# A nanobody on the helices of an actinobacterial sigma factor

## The two chains and the site

The target is an RNA polymerase sigma-24 subunit of the ECF subfamily, from Actinomycetes; sigma factors guide the polymerase to its promoters.

Target sequence: MKPEAEAEYREFVSARLDQLGRFAFLLCRDWHRAEDAVQKGLVKLYLHWDKTTIKSPDAYVRQVIVNVVREEARRHWFKRERSSDRLPERHHPDPGEAGSERLTMLDALSRLPKRQRIAVVLRIWEDLSVEQTAEIMACSPGTVKSQTARGLQTLRGLLSETIPEEVTT

The binder is a nanobody, numbered here sequentially along the chain shown.

Starting binder sequence: QVQLVESGGGLVQAGGSLRLSCGASGTTSRPLGAGWYRQASGKQRELVASIIGRSYEIYADSVKGRFTISRDNAKNTVYLQMNSLKPEDTAVYYCKALFGSPGSSGDYWGQGTQVTVSS

Backbone model:
Amino acid sequence: MKPEAEAEYREFVSARLDQLGRFAFLLCRDWHRAEDAVQKGLVKLYLHWDKTTIKSPDAYVRQVIVNVVREEARRHWFKRERSSDRLPERHHPDPGEAGSERLTMLDALSRLPKRQRIAVVLRIWEDLSVEQTAEIMACSPGTVKSQTARGLQTLRGLLSETIPEEVTT
Amino acid sequence: QVQLVESGGGLVQAGGSLRLSCGASGTTSRPLGAGWYRQASGKQRELVASIIGRSYEIYADSVKGRFTISRDNAKNTVYLQMNSLKPEDTAVYYCKALFGSPGSSGDYWGQGTQVTVSS
Repeated sequence: MKPEAEAEYREFVSARLDQLGRFAFLLCRDWHRAEDAVQKGLVKLYLHWDKTTIKSPDAYVRQVIVNVVREEARRHWFKRERSSDRLPERHHPDPGEAGSERLTMLDALSRLPKRQRIAVVLRIWEDLSVEQTAEIMACSPGTVKSQTARGLQTLRGLLSETIPEEVTT
Repeated sequence: QVQLVESGGGLVQAGGSLRLSCGASGTTSRPLGAGWYRQASGKQRELVASIIGRSYEIYADSVKGRFTISRDNAKNTVYLQMNSLKPEDTAVYYCKALFGSPGSSGDYWGQGTQVTVSS
């Protein structure tokens, strides 16, 4: 990589590292996994920085982070299925288990389906437009709107600790 | 180490107002989200209001239209404006905030502040 291109890359990273870390943390719930996802995204961005026409480096790196998180979920599923019928004990808390101090915002986010969680984080925390979010998620703007709305509805219910059965009134 | 400190609680007449504040120390990071919970004597702790991301607000039905959550990122402070207070709003109010920074990640709770609404 030429010195000028490397300087531009370093400036991009230094301007966004904290934000990317917080984005990944909201998706992974685990700081070590978040750091790993960010590092993989930044390495991939570095390798293509001087050799490709990346229209939006920010969208590119976020897309890689999303894909890393998705791949980890698939690997964990595949690993559990292959290892035996013994299921590992769930580690995220149940809403009713220790409700007063264990239903955290991270726990509520972790209960969202992955696409809804990604959409909510990009729209609400990252304040990205529907169009920017759709680019990162590789889906239609309509899908972004519906996933965001469903995710927010679920999040409100989980944070309120009052999600009635679907048969109420 | 992150510490949350609530203030602004006290005794107030029904129909009155109070403003709760929650300040964070031990971090320079802004919270990713914050909320207010309350626990009346003999009851479960319940969500009152939450603010997530920049400006997305969530309220319990029992306080909608009367309470307003807000934040001042420059002061790293979260507020709960409580208007038209009722005796049933009497509880210990707790601040909770989510941080996502190296060395200060996860949810943190304050120690609580008493709000008593007399009839």

Every structure here is a computed model, and every verdict on binding is a prediction drawn from the modelled interface, not a measurement.

The site is mostly helical. The target's Leu26, Met105, Ile124, Trp125, Leu152 and Leu159 offer nonpolar surface, edged by charged Arg22, Glu101, Asp127 and Arg156. In the starting model, the binder's Leu32 (CDR1) lay against Arg22, Leu26 and Trp125, CDR2 covered Ile124 to Arg156, and CDR3 ran along Met105 towards Trp31. Each step below tested a set of swaps on the parent, the best design so far.

## CDR2 over Ile124, Trp125 and Arg156

The first step combined serine 29 to phenylalanine, isoleucine 52 to tyrosine, tyrosine 56 to leucine and serine 104 to valine. Set against the parent, the variant was predicted to be the superior binder, and all four swaps were carried forward. Tyr52 kept Met105 and Trp125 but left Ile124. Leu56 gave up a hydrogen bond to Arg156, yet lay against that residue and Leu152. Phe29 only grazed Asp18, and Val104 touched nothing steadily. The pose also shifted, bringing Leu32 onto Phe25 and Ile58 onto Leu159. Added nonpolar contact may explain the gain, but no single swap can be credited.

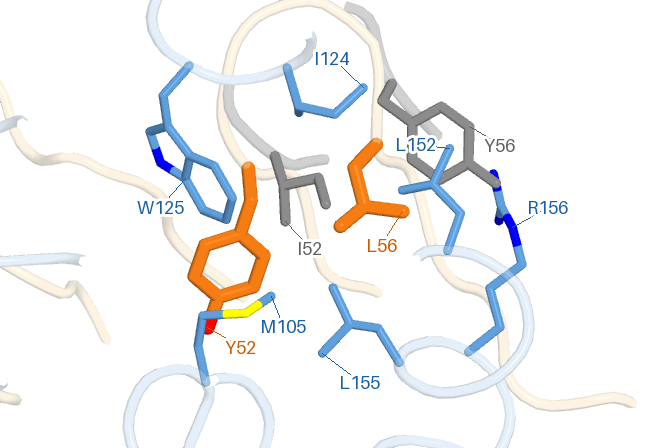
Isoleucine 52 to tyrosine and tyrosine 56 to leucine near the target's Met105, Ile124, Trp125, Leu152, Leu155 and Arg156, with old side chains gray, new ones orange and target residues blue. Each close-up shows one of several predicted models, with close polar atoms joined by dashes; the text goes by what most predictions agree on, which may be fewer bonds.

Next came leucine 32 to phenylalanine, glycine 53 to threonine and isoleucine 58 to tyrosine. Given these swaps, the variant was expected to fall far short of the parent in binding, and the parent stood. Leu32 had been wedged among Arg22, Phe25, Leu26 and Trp125, and Ile58 had covered Arg156 and Leu159; the model found no dependable placement for their replacements. All three new side chains are larger, so crowding is a plausible cause.

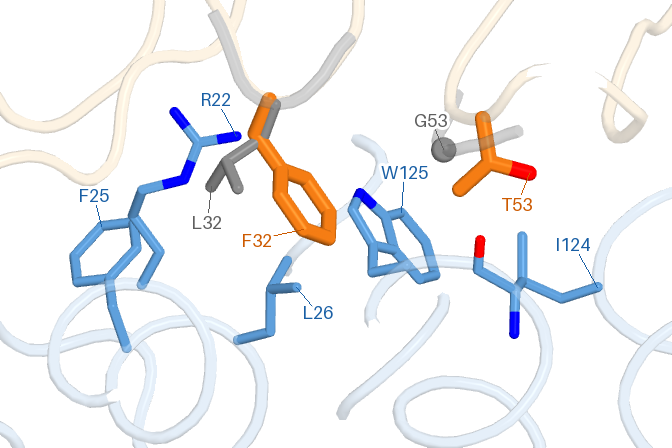
Leucine 32 to phenylalanine and glycine 53 to threonine, the variant laid onto the earlier design's pose, near the target's Arg22, Phe25, Leu26, Ile124 and Trp125.

The following step joined leucine 56 to arginine, isoleucine 58 to leucine and, in CDR3, glycine 100 to asparagine. For binding to the target, the set was predicted to be severely detrimental, and it was dropped. Leu56 had rested on Leu152 and Arg156, and the bound arrangement was no longer modelled with any certainty. Arginine at 56 would bring like charge to Arg156, a likely contributor, though the other two swaps cannot be cleared.

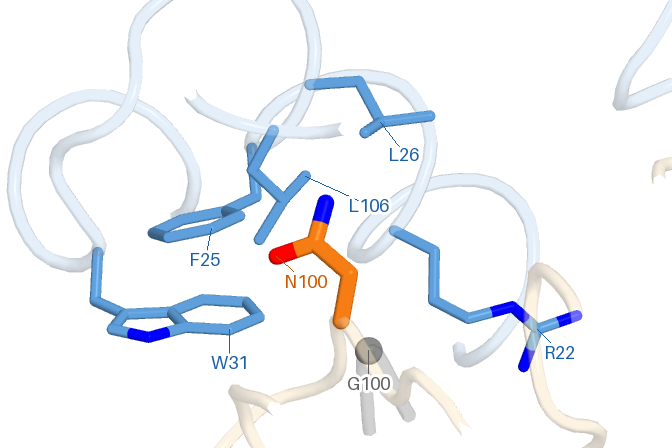
Glycine 100 to asparagine near the target's Arg22, Phe25, Leu26, Trp31 and Leu106.

## CDR3 and the Trp31 edge

Glutamate 57 to histidine in CDR2 was then tried with three CDR3 swaps: lysine 96 to tyrosine, phenylalanine 99 to tryptophan and proline 102 to isoleucine. Measured against the parent in the model, this variant was predicted to be the inferior binder, and the parent was kept. Residue 57 lost its backbone hydrogen bond to Arg156, and Tyr96 and Trp99 made no steady contact. Ile102 left Trp31 for Leu17, while the unchanged Leu32 lost Phe25. Fewer anchoring contacts probably account for the drop.

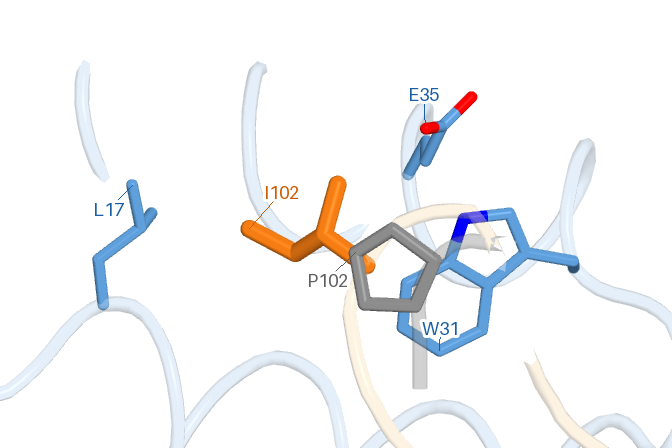
Proline 102 to isoleucine near the target's Leu17, Trp31 and Glu35.

## CDR1 at Arg22 and the CDR2 tip

This step brought arginine 30 to glutamate, glycine 33 to threonine and arginine 54 to valine. With them, the variant was expected to surpass the parent in binding, and all three were carried forward. Arg30 had sat close to the target's Arg22, like charge beside like; Glu30 formed a salt bridge with it. Val54 gave up a salt bridge with Asp127 but kept its backbone hydrogen bond to Ile124 and gained contact with that side chain. Thr33 brushed Met105, which Leu32 also reached after a shift in pose. The charge reversal at 30 is the most natural explanation, though not an isolated one.

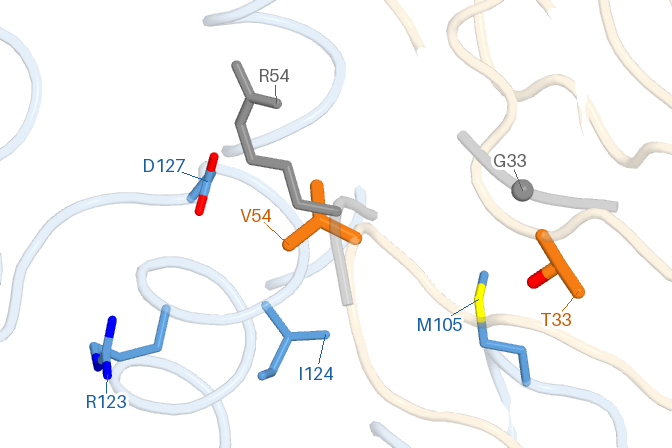
Arginine 54 to valine and glycine 33 to threonine near the target's Met105, Arg123, Ile124 and Asp127.

## The Met105 and Trp125 surface

Threonine 33 to valine, tyrosine 52 to asparagine, glycine 100 to asparagine and serine 101 to phenylalanine went in together. For binding, this combination was predicted to be heavily detrimental, and none of it was kept. Tyr52 had covered Met105, Trp125 and Leu159, whereas the variant settled into no reliable pose. Asparagine is smaller and polar, so it probably could not replace that coverage.

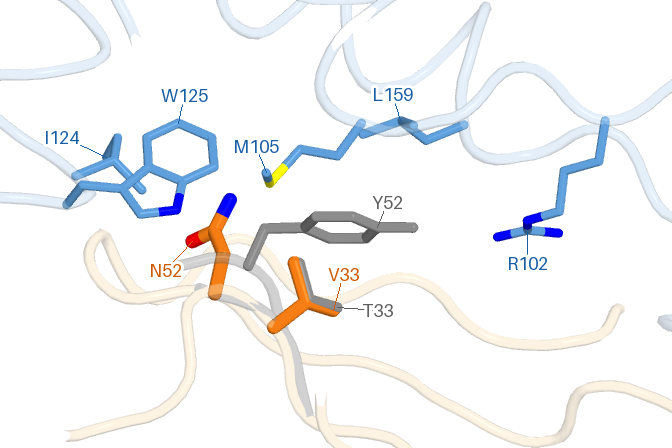
Tyrosine 52 to asparagine and threonine 33 to valine, the variant laid onto the earlier design's pose, near the target's Arg102, Met105, Ile124, Trp125 and Leu159.

The next set was leucine 32 to valine, tyrosine 52 to tryptophan and isoleucine 58 to glutamate. Beside the parent, the variant was predicted to be far inferior, and the parent stayed. Once more the model could not place the binder with confidence. Glutamate at 58 might have paired with Arg156, but it would have put a charge where Ile58 met nonpolar Leu159, which may have cost more.

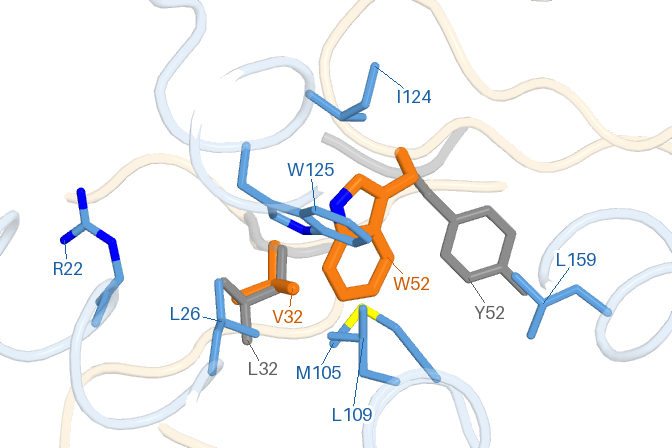
Tyrosine 52 to tryptophan and leucine 32 to valine, the variant laid onto the earlier design's pose, near the target's Arg22, Leu26, Met105, Leu109, Ile124, Trp125 and Leu159.

Threonine 33 to tyrosine, valine 54 to serine and proline 102 to glycine followed. So altered, the variant was expected to fall short of the parent in binding, and it was set aside. There were gains: Tyr33 lay against Met105, Phe29 reached Asp18, and the Ser54 side chain hydrogen-bonded to the backbone of Ile124. But Ser54 no longer covered Ile124 and Asp127, and Gly102 lost Trp31. The missing nonpolar contact may have outweighed the gains.

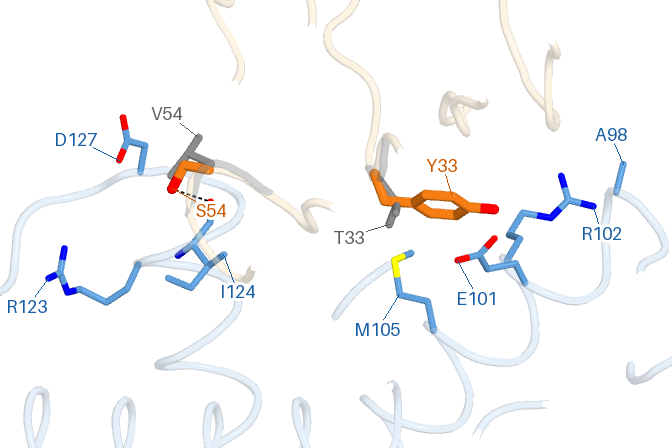
Valine 54 to serine and threonine 33 to tyrosine near the target's Ala98, Glu101, Arg102, Met105, Arg123, Ile124 and Asp127.

## CDR1 and CDR3 around Phe25

Here proline 31 became alanine, alanine 34 methionine and glycine 100 alanine. For binding to the target, the three together were predicted to be beneficial, and all were carried forward. Ala100 now rested on Phe25, where Gly100 had only brushed Arg22 and Trp31. Ala31 skimmed Arg22, Met34 touched nothing steadily, and Phe29 settled on Asp18, while Ile58 lost Ser160. The small nonpolar addition at 100 may have helped, but it was not tested alone.

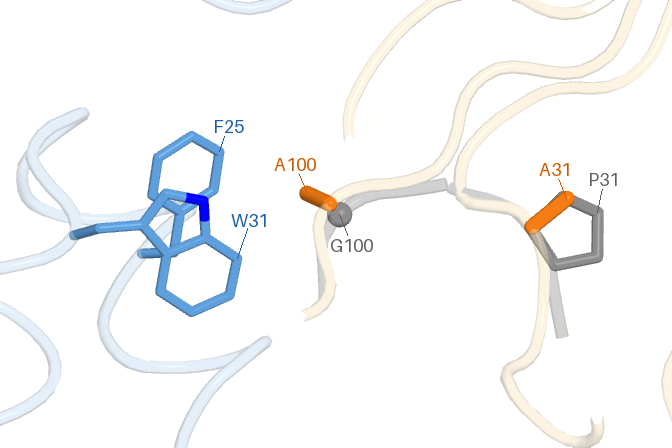
Glycine 100 to alanine and proline 31 to alanine near the target's Phe25 and Trp31.

Phenylalanine 29 to isoleucine, valine 54 to threonine and leucine 98 to proline were tried next. Compared with the parent, the variant was predicted to be much the inferior binder, and the parent was retained. The three residues had touched Asp18, Ile124 with Asp127, and Arg102 respectively, and the model gave no trustworthy new pose. Proline's rigid backbone may have disturbed CDR3, though the trio cannot be separated.

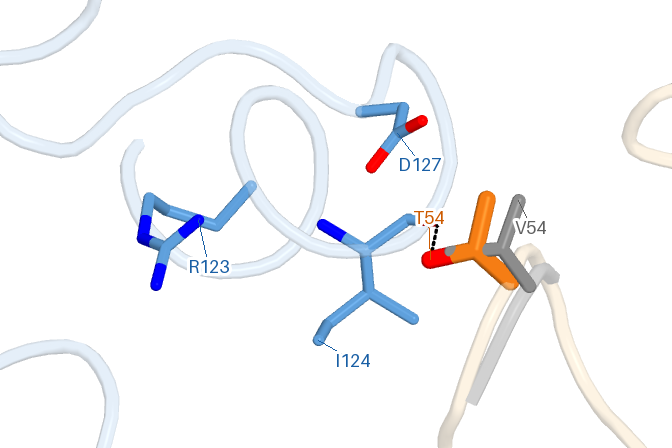
Valine 54 to threonine near the target's Arg123, Ile124 and Asp127.

## CDR2 beside Glu101

Three neighbours changed at once: tyrosine 52 to glutamate, glycine 53 to lysine and serine 55 to threonine. The variant was expected to fall far short of the parent in binding, and the swaps were discarded. In the parent, Tyr52 hydrogen-bonded to the target's Glu101 and covered Met105, Trp125 and Leu159. A glutamate there would face Glu101 with like charge, which probably contributed to the loss of a dependable pose.

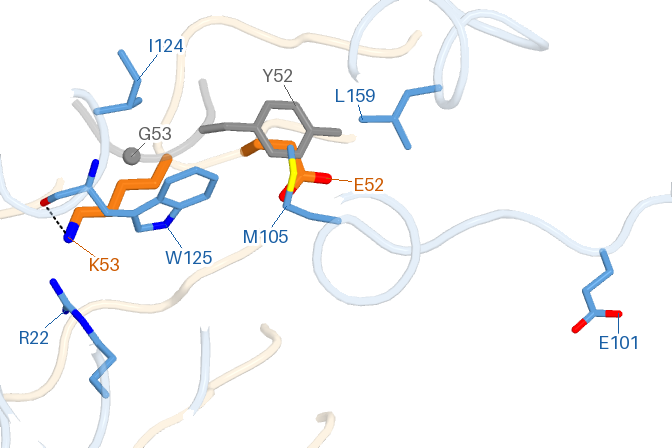
Tyrosine 52 to glutamate and glycine 53 to lysine near the target's Arg22, Glu101, Met105, Ile124, Trp125 and Leu159.

## From Arg22 to Arg102

Glutamate 30 to glutamine, glycine 53 to valine and glycine 106 to lysine made up the next set. For binding, it was predicted to be strongly detrimental, and the parent held. Glutamine is neutral, so it could not keep the salt bridge with Arg22. That is a likely part of the cause, but the pose was too uncertain to apportion blame.

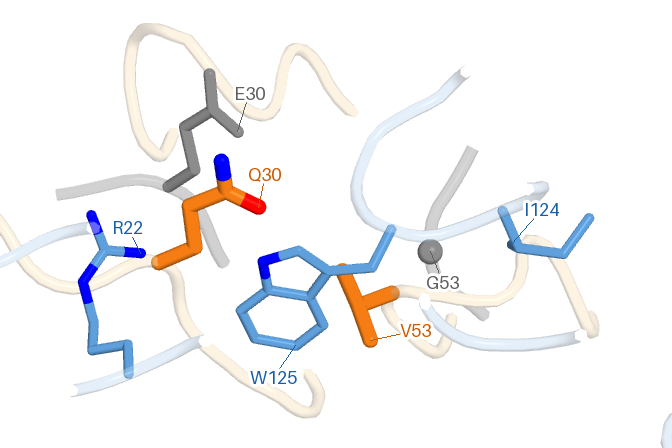
Glycine 53 to valine and glutamate 30 to glutamine near the target's Arg22, Ile124 and Trp125.

Then came leucine 32 to tyrosine, tyrosine 52 to glycine and serine 101 to asparagine. Against the parent, the variant was predicted to be far inferior, and nothing was carried forward. Glycine has no side chain to cover Met105, Trp125 and Leu159, a probable reason for the uncertain pose. Leu32 and Ser101, which had hydrogen-bonded to Asp18, changed too.

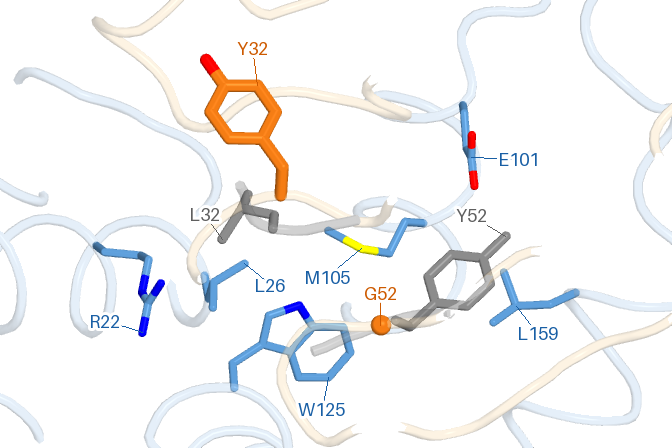
Leucine 32 to tyrosine and tyrosine 52 to glycine, the variant laid onto the earlier design's pose, near the target's Arg22, Leu26, Glu101, Met105, Trp125 and Leu159.

Glutamate 30 to aspartate, leucine 56 to threonine, lysine 96 to arginine and proline 102 to alanine were combined next. The variant was expected to fall short of the parent in binding, and the parent remained. The binder took a different pose: Asp30 lost Arg22, Thr56 met Trp31, Ala102 met Tyr46, and Arg96 paired with Glu35 in place of Glu101 and Glu165. Since the whole placement moved, these contacts cannot show which swap did the harm.

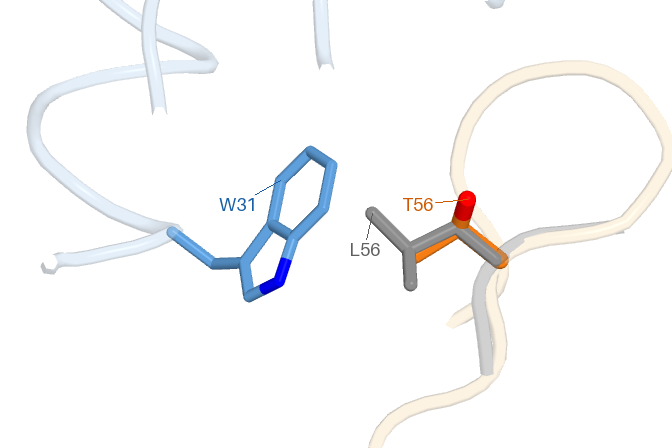
Leucine 56 to threonine near the target's Trp31, the old binder laid onto the new pose.

## Nonpolar shape, and the end of CDR3

Leucine 32 to isoleucine, valine 54 to leucine, leucine 56 to isoleucine and leucine 98 to proline exchanged one nonpolar residue for another throughout. For binding, the set was predicted to be severely detrimental, and it was rejected. With polarity hardly altered, side-chain shape is the likelier issue, but no reliable pose emerged to confirm it.

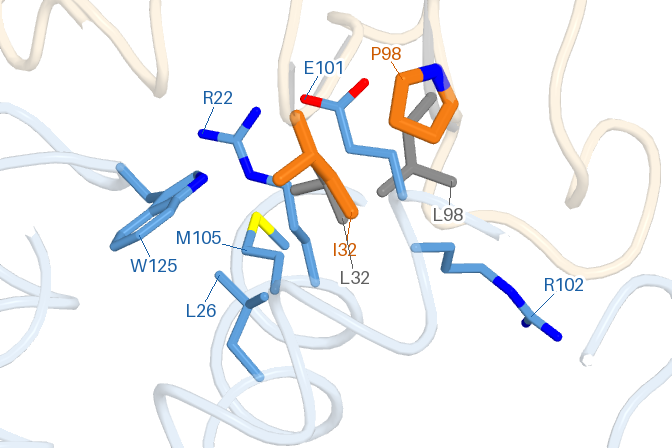
Leucine 32 to isoleucine and leucine 98 to proline, the variant laid onto the earlier design's pose, near the target's Arg22, Leu26, Glu101, Arg102, Met105 and Trp125.

Lastly, serine 55 became valine, proline 102 isoleucine and serine 105 methionine. Next to the parent, the variant was predicted to be far inferior, and the parent stood. Yet contacts were gained: Val55 on Ile124, Ile102 on Trp31, and Met105 of the binder on Trp31 and Arg102. The contacts do not explain this result.

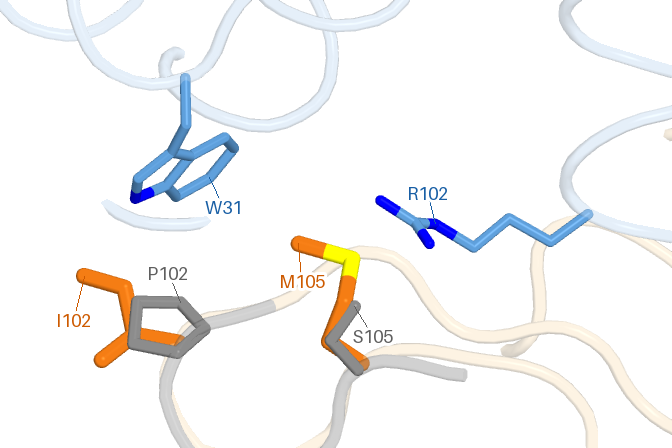
Serine 105 to methionine and proline 102 to isoleucine near the target's Trp31 and Arg102.

## The best design

The best design was the parent formed when alanines 31 and 100 and methionine 34 were added, and it was predicted to bind far better than the start.

Final binder sequence: QVQLVESGGGLVQAGGSLRLSCGASGTTFEALTMGWYRQASGKQRELVASIYGVSLEIYADSVKGRFTISRDNAKNTVYLQMNSLKPEDTAVYYCKALFASPGVSGDYWGQGTQVTVSS

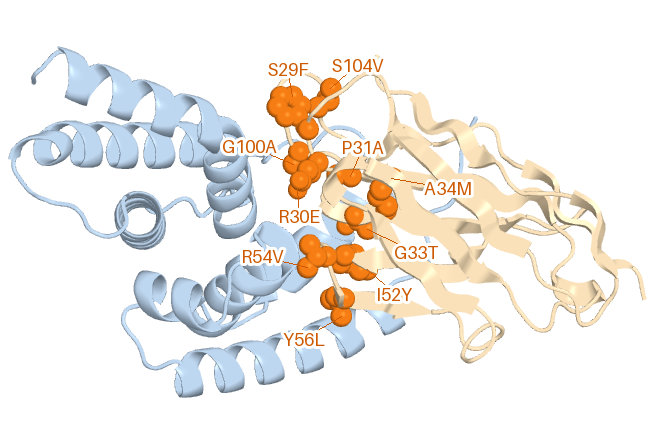
The whole final complex, with the target pale blue, the binder pale orange and the side chains that differ from the start shown as orange spheres.

## What this target wants from a binder

The predictions favor a nonpolar centre with matched charges at its rim. Leu32 sits at the heart, against Arg22, Leu26, Met105 and Trp125; phenylalanine, valine, tyrosine and isoleucine all appeared in losing sets. Tyr52 offers both an aromatic face for Met105 and Trp125 and a hydrogen bond to Glu101, and no set that replaced it did better. Val54, Leu56 and Ile58 cover Ile124, Leu152, Arg156 and Leu159, and even close nonpolar substitutes there came in losing sets.

At the rim, an acid at 30 suits Arg22, with glutamate favored over glutamine or the shorter aspartate. Lys96 suits Glu101 and Glu165. In CDR3, a small alanine at 100 is favored beside Phe25, while asparagine there belonged to two losing sets.

The predictions advise against like charge facing Arg22, Arg156 or Glu101, side chains added at Gly53, and proline at 98. Extra contact alone is no guarantee, as the swaps at 55, 102 and 105 showed. Because swaps were always tested in groups, these are preferences for whole sets, not proven effects of single residues.